A helical minibinder against the sensory transduction protein regX3

The starting design was a 75-residue, three-helix minibinder that laid its first two helices against a largely helical face of regX3 from Pirellulaceae.

Target sequence: MSAPLILIAEDNPGLARVLSYKLRASGFQTSVANDGTAAWQQFQDCQPDAVLSDHEMPGMTGVELCEQIRRSTTHAGVPFILVTGRQLELQATGIVEQLDIQALFAKPFSPKDIVRTLQQCLPSNVTPATPLS

Starting binder: NNDDEAKEMKEIFEELKKEFKNDKYNPEFWFELFKDIYEDFMEEGEASDEDKREIRRMFERIKKIFEDIIKERAQ

Backbone model:
């Protein structure tokens, strides 16, 4: 059974390490980018099964990263989870619905809630060993 | 492997300790993160008893730091 790959875009190094550890302990694989530009490059390189992104990153914000992803040709519909210190302001803009953002978490957040959301939004891929005939 | 996992946990604890000491506005968030990953590590069963004891001692020290921050905040 292959583990889903989660791209983590987070510019706080300590938080990025905790999120990576927590997701790996929960059965995911992770790739970490410390800014939005690196996250966009890694998204193209690894084509993750979901993206977990902070909004407040230098250069490209989490919303801008999501916009880039939604315009891509092969992975436009990837589940995208956004974390922000300004949840109410972002919700008021309608951007979450406009970009089909799977979930918006305020800081401070619970890592368990992120894991639950990822588990709910990832397709249940049956391994090739499942009999169908 | 088990050695790599214990080494990674020690590195995470050192990094989080820096964030914890420096973030007076949200020490409860950082402590809950510590506790959450500590419990995951202790429940996995992959690390040696010696590594688990070392990680437990690190967590207890972090808990003391958290308690001191909360006490100082009440001043």
């Amino acid at each position: 059974m292959s583990a889903p790959l989660i791209l983590i875009a987070e510019d706080n190094p300590g938080l990025a390490r905790v999120l990576s550890y927590k997701l790996r302990a929960s059965g995911f694989q992770t790739s970490v980018a410390n800014d939005g530009t690196a996250a966009w490059q890694q998204f193209q390189d690894c084509q993750p099964d979901a993206v977990l992104s902070d909004h407040e990153m230098p250069g490209m914000t989490g919303v801008e990263l999501c916009e880039q992803i939604r315009r891509s040709t092969t992975h436009a519909g990837v589940p995208f989870i956004l974390v922000t210190g300004r949840q109410l302001e972002l919700q008021a803009t309608g951007i979450v619905e406009q970009l089909d953002i799977q979930a918006l978490f305020a800081k401070p957040f619970s890592p368990k809630d992120i894991v639950r959301t990822l588990q709910q939004c990832l397709p249940s891929n049956v391994t090739p060993a499942t009999p169908l005939s | 492997n088990n050695d790599d996992e214990a080494k990674e946990m020690k590195e995470i604890f050192e990094e989080l300790k820096k964030e914890f000491k420096n973030d007076k506005y949200n020490p409860e968030f950082w402590f809950e993160l510590f506790k959450d990953i500590y419990e995951d590590f202790m429940e996995e069963g992959e690390a040696s008893d010696e590594d688990k004891r070392e990680i437990r001692r690190m967590f207890e020290r972090i808990k003391k730091i958290f308690e001191d921050i909360i006490k100082e905040r009440a001043q």

The binder's Met9, Ile12, Leu16 and Ile37 packed around target Val18 and Tyr21, while its Phe29, Trp30 and Leu33 covered a patch including target Leu15, Pro108, Phe109 and Pro111. Binder Glu8 paired with target Arg24, Glu11 with Arg17, and both Asp36 and Asp40 with Lys22.

All structures and effects on binding were computed, not measured. Each mutant was made from the incumbent, the best design so far, and its substitutions were kept only if it took over.

Introducing D40T was predicted to improve binding, and this mutant became the incumbent. On helix 2, the aspartate's salt bridge to target Lys22 gave way to a hydrogen bond from threonine. Binder Asp36 already paired with that lysine, so a second negative charge may have been unnecessary.

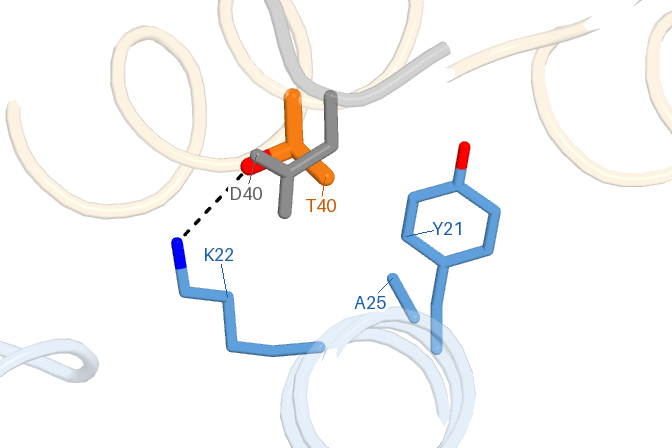
D40T near target Tyr21, Lys22 and Ala25, with the old side chain gray, the new one orange and target residues blue. These views use one predicted model apiece and draw its polar contacts as dashes; the discussion ignores those that don't recur across predictions.

Predicted binding for I37Y was far weaker than for the incumbent. Like isoleucine, the tyrosine packed against target Val18 and Tyr21, but binder Met9 and Ile12 lost their hold on Tyr21. The larger ring probably crowded a space shared by both binder helices.

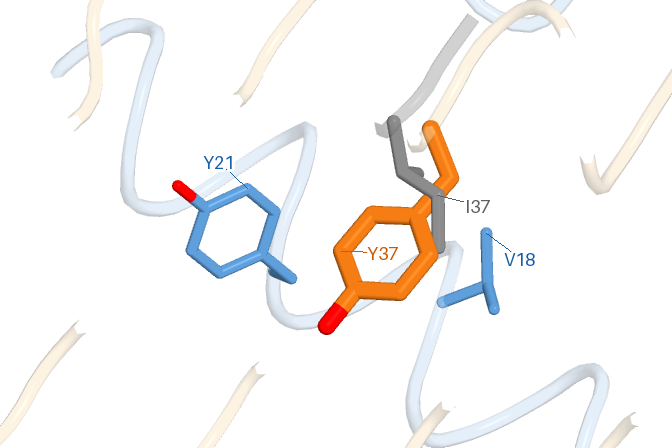
I37Y beside target Val18 and Tyr21.

E11R with L33F amounted to a large loss in modelled binding. On helix 1, a salt bridge to target Arg17 was replaced by two positive charges close together. Phe33 kept the leucine's contacts with target Leu15, Val18, Phe109 and Pro111. Repulsion was the more obvious suspect, although the substitutions were not separated.

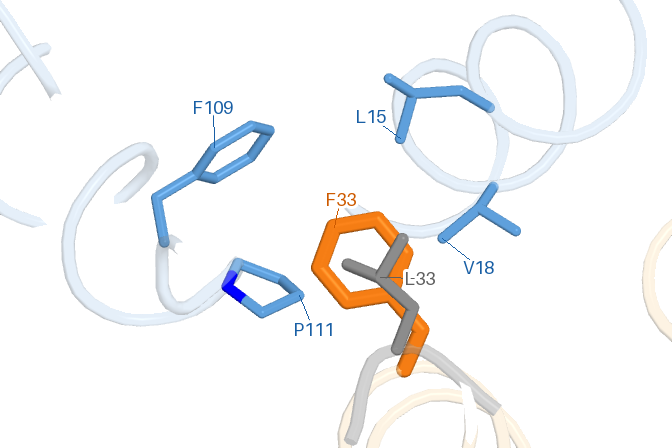
L33F among target Leu15, Val18, Phe109 and Pro111.

For predicted binding, F29M was detrimental. The phenylalanine on helix 2 had touched target Leu15, Lys107, Pro108 and Phe109, whereas methionine reached only Pro108. A slim, flexible chain apparently covered this patch less well than a flat ring.

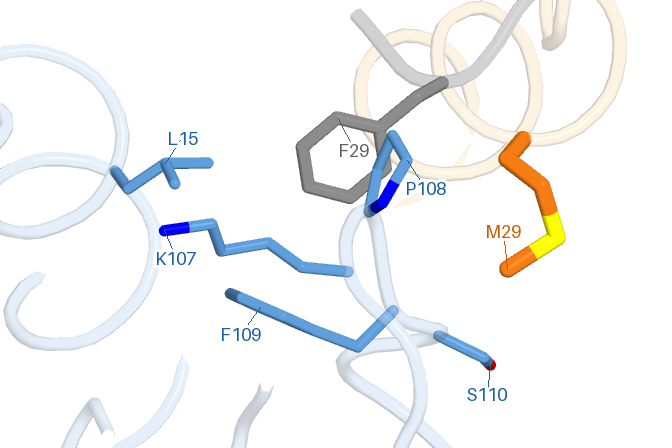
F29M near target Leu15, Lys107, Pro108, Phe109 and Ser110.

The computed call on E8W with T40Q was much weaker binding. Binder Trp8 still lay against target Tyr21 but could not keep the salt bridge to Arg24. Binder Gln40 also packed on Tyr21, giving up the hydrogen bond to Lys22. Either missing polar contact could have contributed.

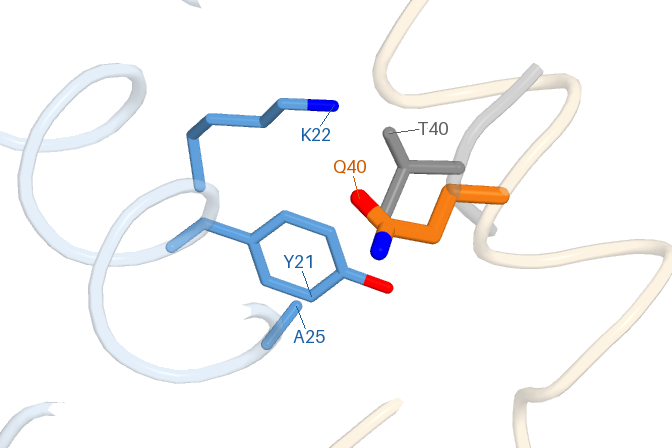
T40Q near target Tyr21, Lys22 and Ala25.

K17L with R73L appeared to improve binding in the model, and both were carried forward. Neither position, on helices 1 and 3 respectively, touched the target steadily before or after. Elsewhere, binder Glu5 and Phe41 gained packing on target Tyr21, and Ile37 on Lys22, while Leu33 left Val18 and Asp36 left Lys112. The benefit was presumably indirect, perhaps through the binder's own helical packing.

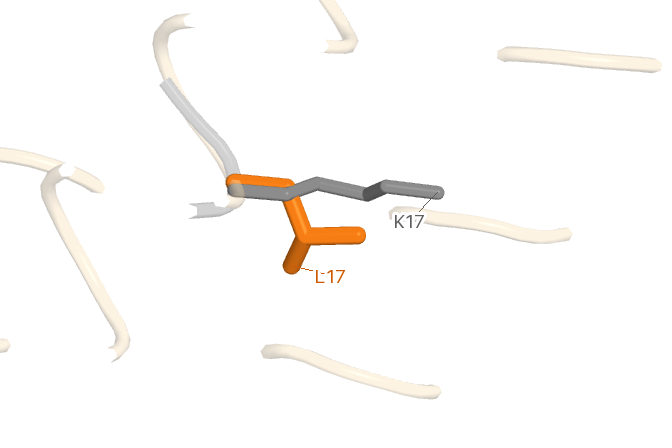
K17L, with no target residue close enough to be drawn.

Introducing E8D, L16A and E44Y together was predicted to weaken binding sharply. Binder Asp8 kept the salt bridge to target Arg24 and added one to Arg17. Ala16, however, lost the leucine's packing on target Val18, and Tyr44 made no steady contact where glutamate had grazed Ala25. Lost hydrophobic packing may have outweighed the extra charge pair.

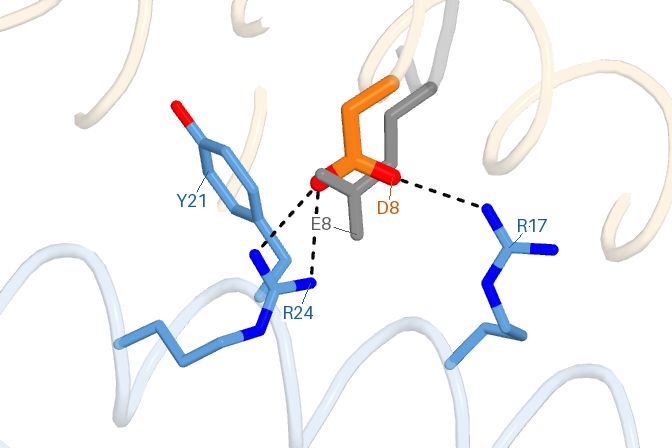
E8D near target Arg17, Tyr21 and Arg24.

Predicted binding for F29W was weaker than for the incumbent. In this background the phenylalanine touched target Pro108 and Phe109; tryptophan added Leu15, Lys107 and a hydrogen bond to the Phe109 backbone. Farther off, contacts shifted both ways, with binder Glu5, Ile12 and Ile37 losing packing on target Tyr21, Arg17 and Lys22 respectively. The local contacts did not explain the decline.

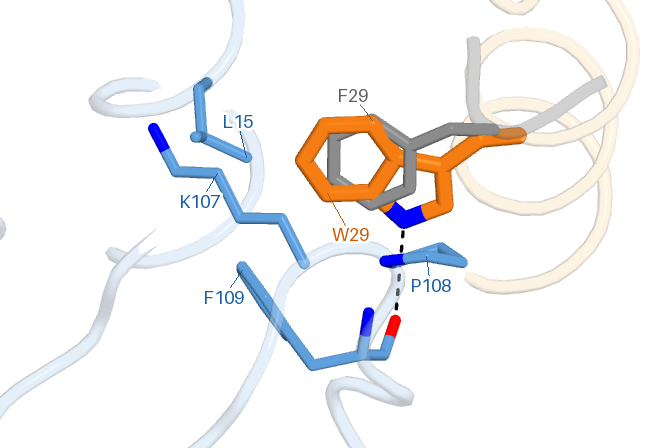
F29W against target Leu15, Lys107, Pro108 and Phe109.

The combination of E11H, F29V and F41V was a large predicted loss, and the binder could no longer be placed with confidence. It removed the acid paired with target Arg17, the ring on Pro108 and Phe109, and the ring on Tyr21. With changes spread across the interface, none could be singled out.

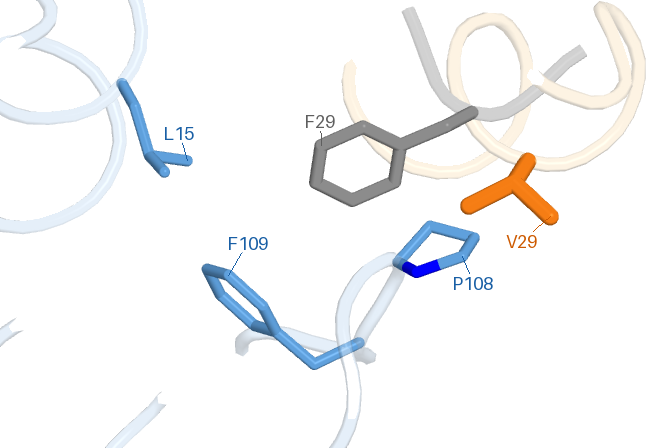
F29V near target Leu15, Pro108 and Phe109.

For modelled binding, E15K with F41L was highly detrimental, again leaving no reliable bound arrangement. Binder Glu15 had rested on target Gly14, and Phe41 on Tyr21. A lysine near target Arg17 may have been repelled, and leucine may have been a poor substitute for the ring.

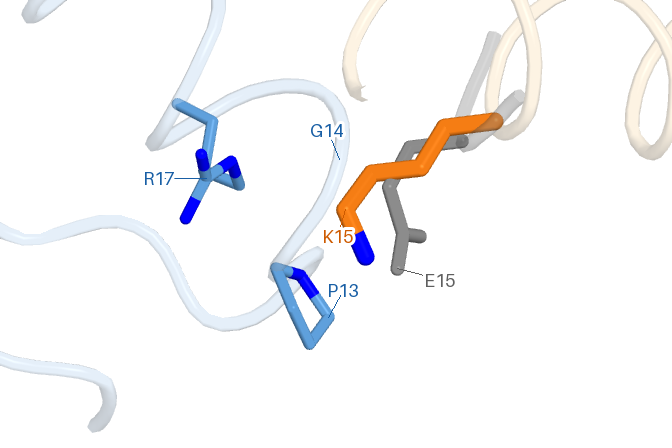
E15K near target Pro13, Gly14 and Arg17.

The computed call on E5Y with I37W was weaker binding. Binder Tyr5 lost the glutamate's hydrogen bond and packing with target Tyr21, while Trp37 kept Val18 and Tyr21 but left Lys22. Binder Glu8 lost its salt bridge to Arg24, and Met9 and Ile12 came off Tyr21. That last change echoed I37Y, again suggesting crowding.

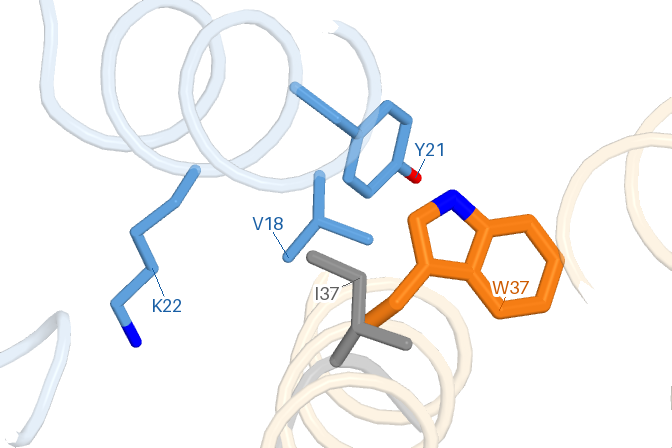
I37W beside target Val18, Tyr21 and Lys22.

D4A, F29W and E44K together appeared to improve predicted binding, giving a new incumbent. Binder position 4 made no steady target contact either way. Trp29 again spread over target Leu15 and Lys107 through Phe109, with its backbone hydrogen bond, and Lys44 packed on Ala25, which glutamate had only brushed. Since F29W alone had hurt the same incumbent, the gain seemed to need one or both companions, possibly acting together with the tryptophan.

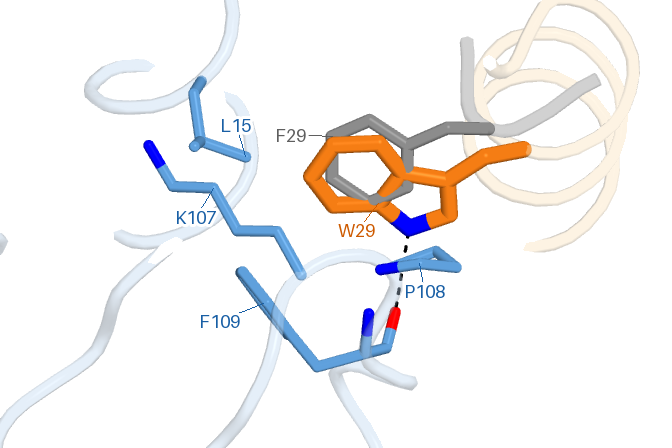
F29W, in the triple mutant, against target Leu15, Lys107, Pro108 and Phe109.

Introducing N22K into the binder was expected to weaken binding. Neither side chain at this helix 1 position touched the target steadily, and binder Leu16 and Glu19 even gained packing on target Gly14 and Asn12. The contacts left the result unexplained.

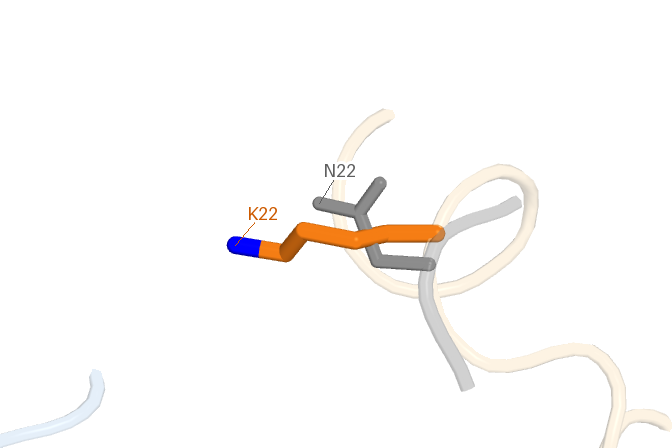
N22K, with no target residue near enough to be drawn.

Predicted binding for the I12V, L16F and D36E mutant was far below the incumbent's. Binder Val12 lost target Tyr21 and hardly reached Arg17, and Phe16 lost Val18. Glu36 kept the salt bridge to target Lys22, packed on it and on Pro111 and Lys112, and hydrogen bonded to Ser110 and the Lys112 backbone. These additions apparently could not offset poorer packing along helix 1.

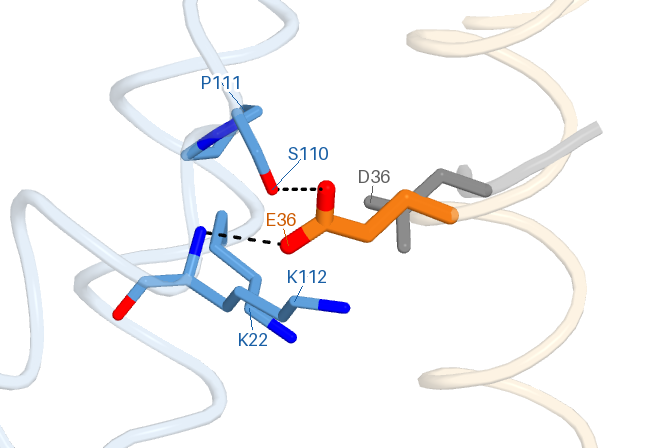
D36E among target Lys22, Ser110, Pro111 and Lys112.

E15L was a large loss for modelled binding. The glutamate had lain across target Pro13, Gly14 and Arg17, but leucine kept only Gly14, and binder Trp29 slipped off target Leu15. A long acidic side chain probably suited the neighbourhood of Arg17 better than a branched hydrocarbon.

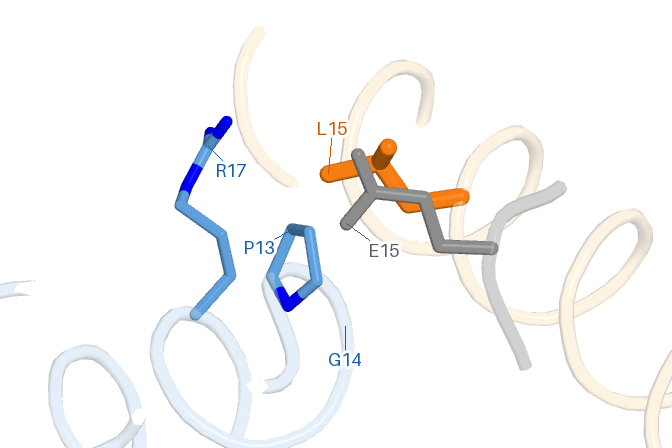
E15L near target Pro13, Gly14 and Arg17.

For predicted binding, L33Y was strongly detrimental. The leucine now touched only target Pro111; tyrosine added Leu15, Pro108, Phe109 and a hydrogen bond to the Phe109 backbone. Binder Trp29 lost that same hydrogen bond, along with its packing on Leu15 and Phe109. The two rings seemed to compete for one site.

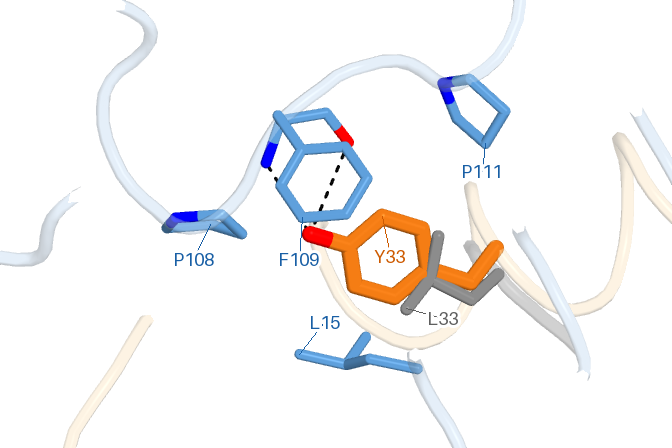
L33Y against target Leu15, Pro108, Phe109 and Pro111.

The best design overall carried D4A, K17L, F29W, D40T, E44K and R73L. Its predicted binding was far better than the starting design's, and its interface was modelled with confidence.

Final binder: NNDAEAKEMKEIFEELLKEFKNDKYNPEWWFELFKDIYETFMEKGEASDEDKREIRRMFERIKKIFEDIIKELAQ

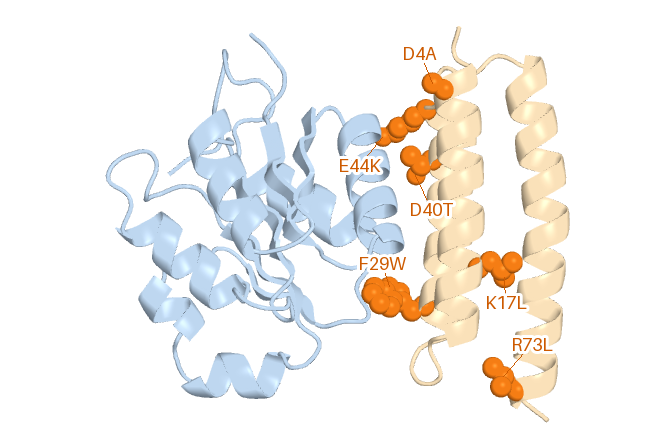
The final complex, with the target pale blue, the binder pale orange and side chains that differ from the start as orange spheres.

The predictions favored close hydrophobic packing around target Val18 and Tyr21, supplied by binder Met9, Ile12, Leu16, Ile37 and Phe41. The patch at target Pro108 and Phe109 suited one aromatic ring at binder position 29, with tryptophan succeeding only alongside Ala4 and Lys44, and leucine nearby at 33. Around this core, the favored designs kept acids at binder positions 8, 11, 15 and 36, near target Arg24, Arg17 and Lys22, with Glu5 hydrogen bonding to Tyr21 and Thr40 to Lys22. Leucines at binder positions 17 and 73 helped as a pair from outside the interface.

The predictions argued against aromatic rings at binder positions 33 and 37 and against replacing Glu15 or Asn22. Less certainly, since these came only in combinations, they disfavored positive charges near target Arg17 and resizing Ile12, Leu16 or Phe41. Extra contacts from one side chain were a poor guide when its neighbours lost theirs.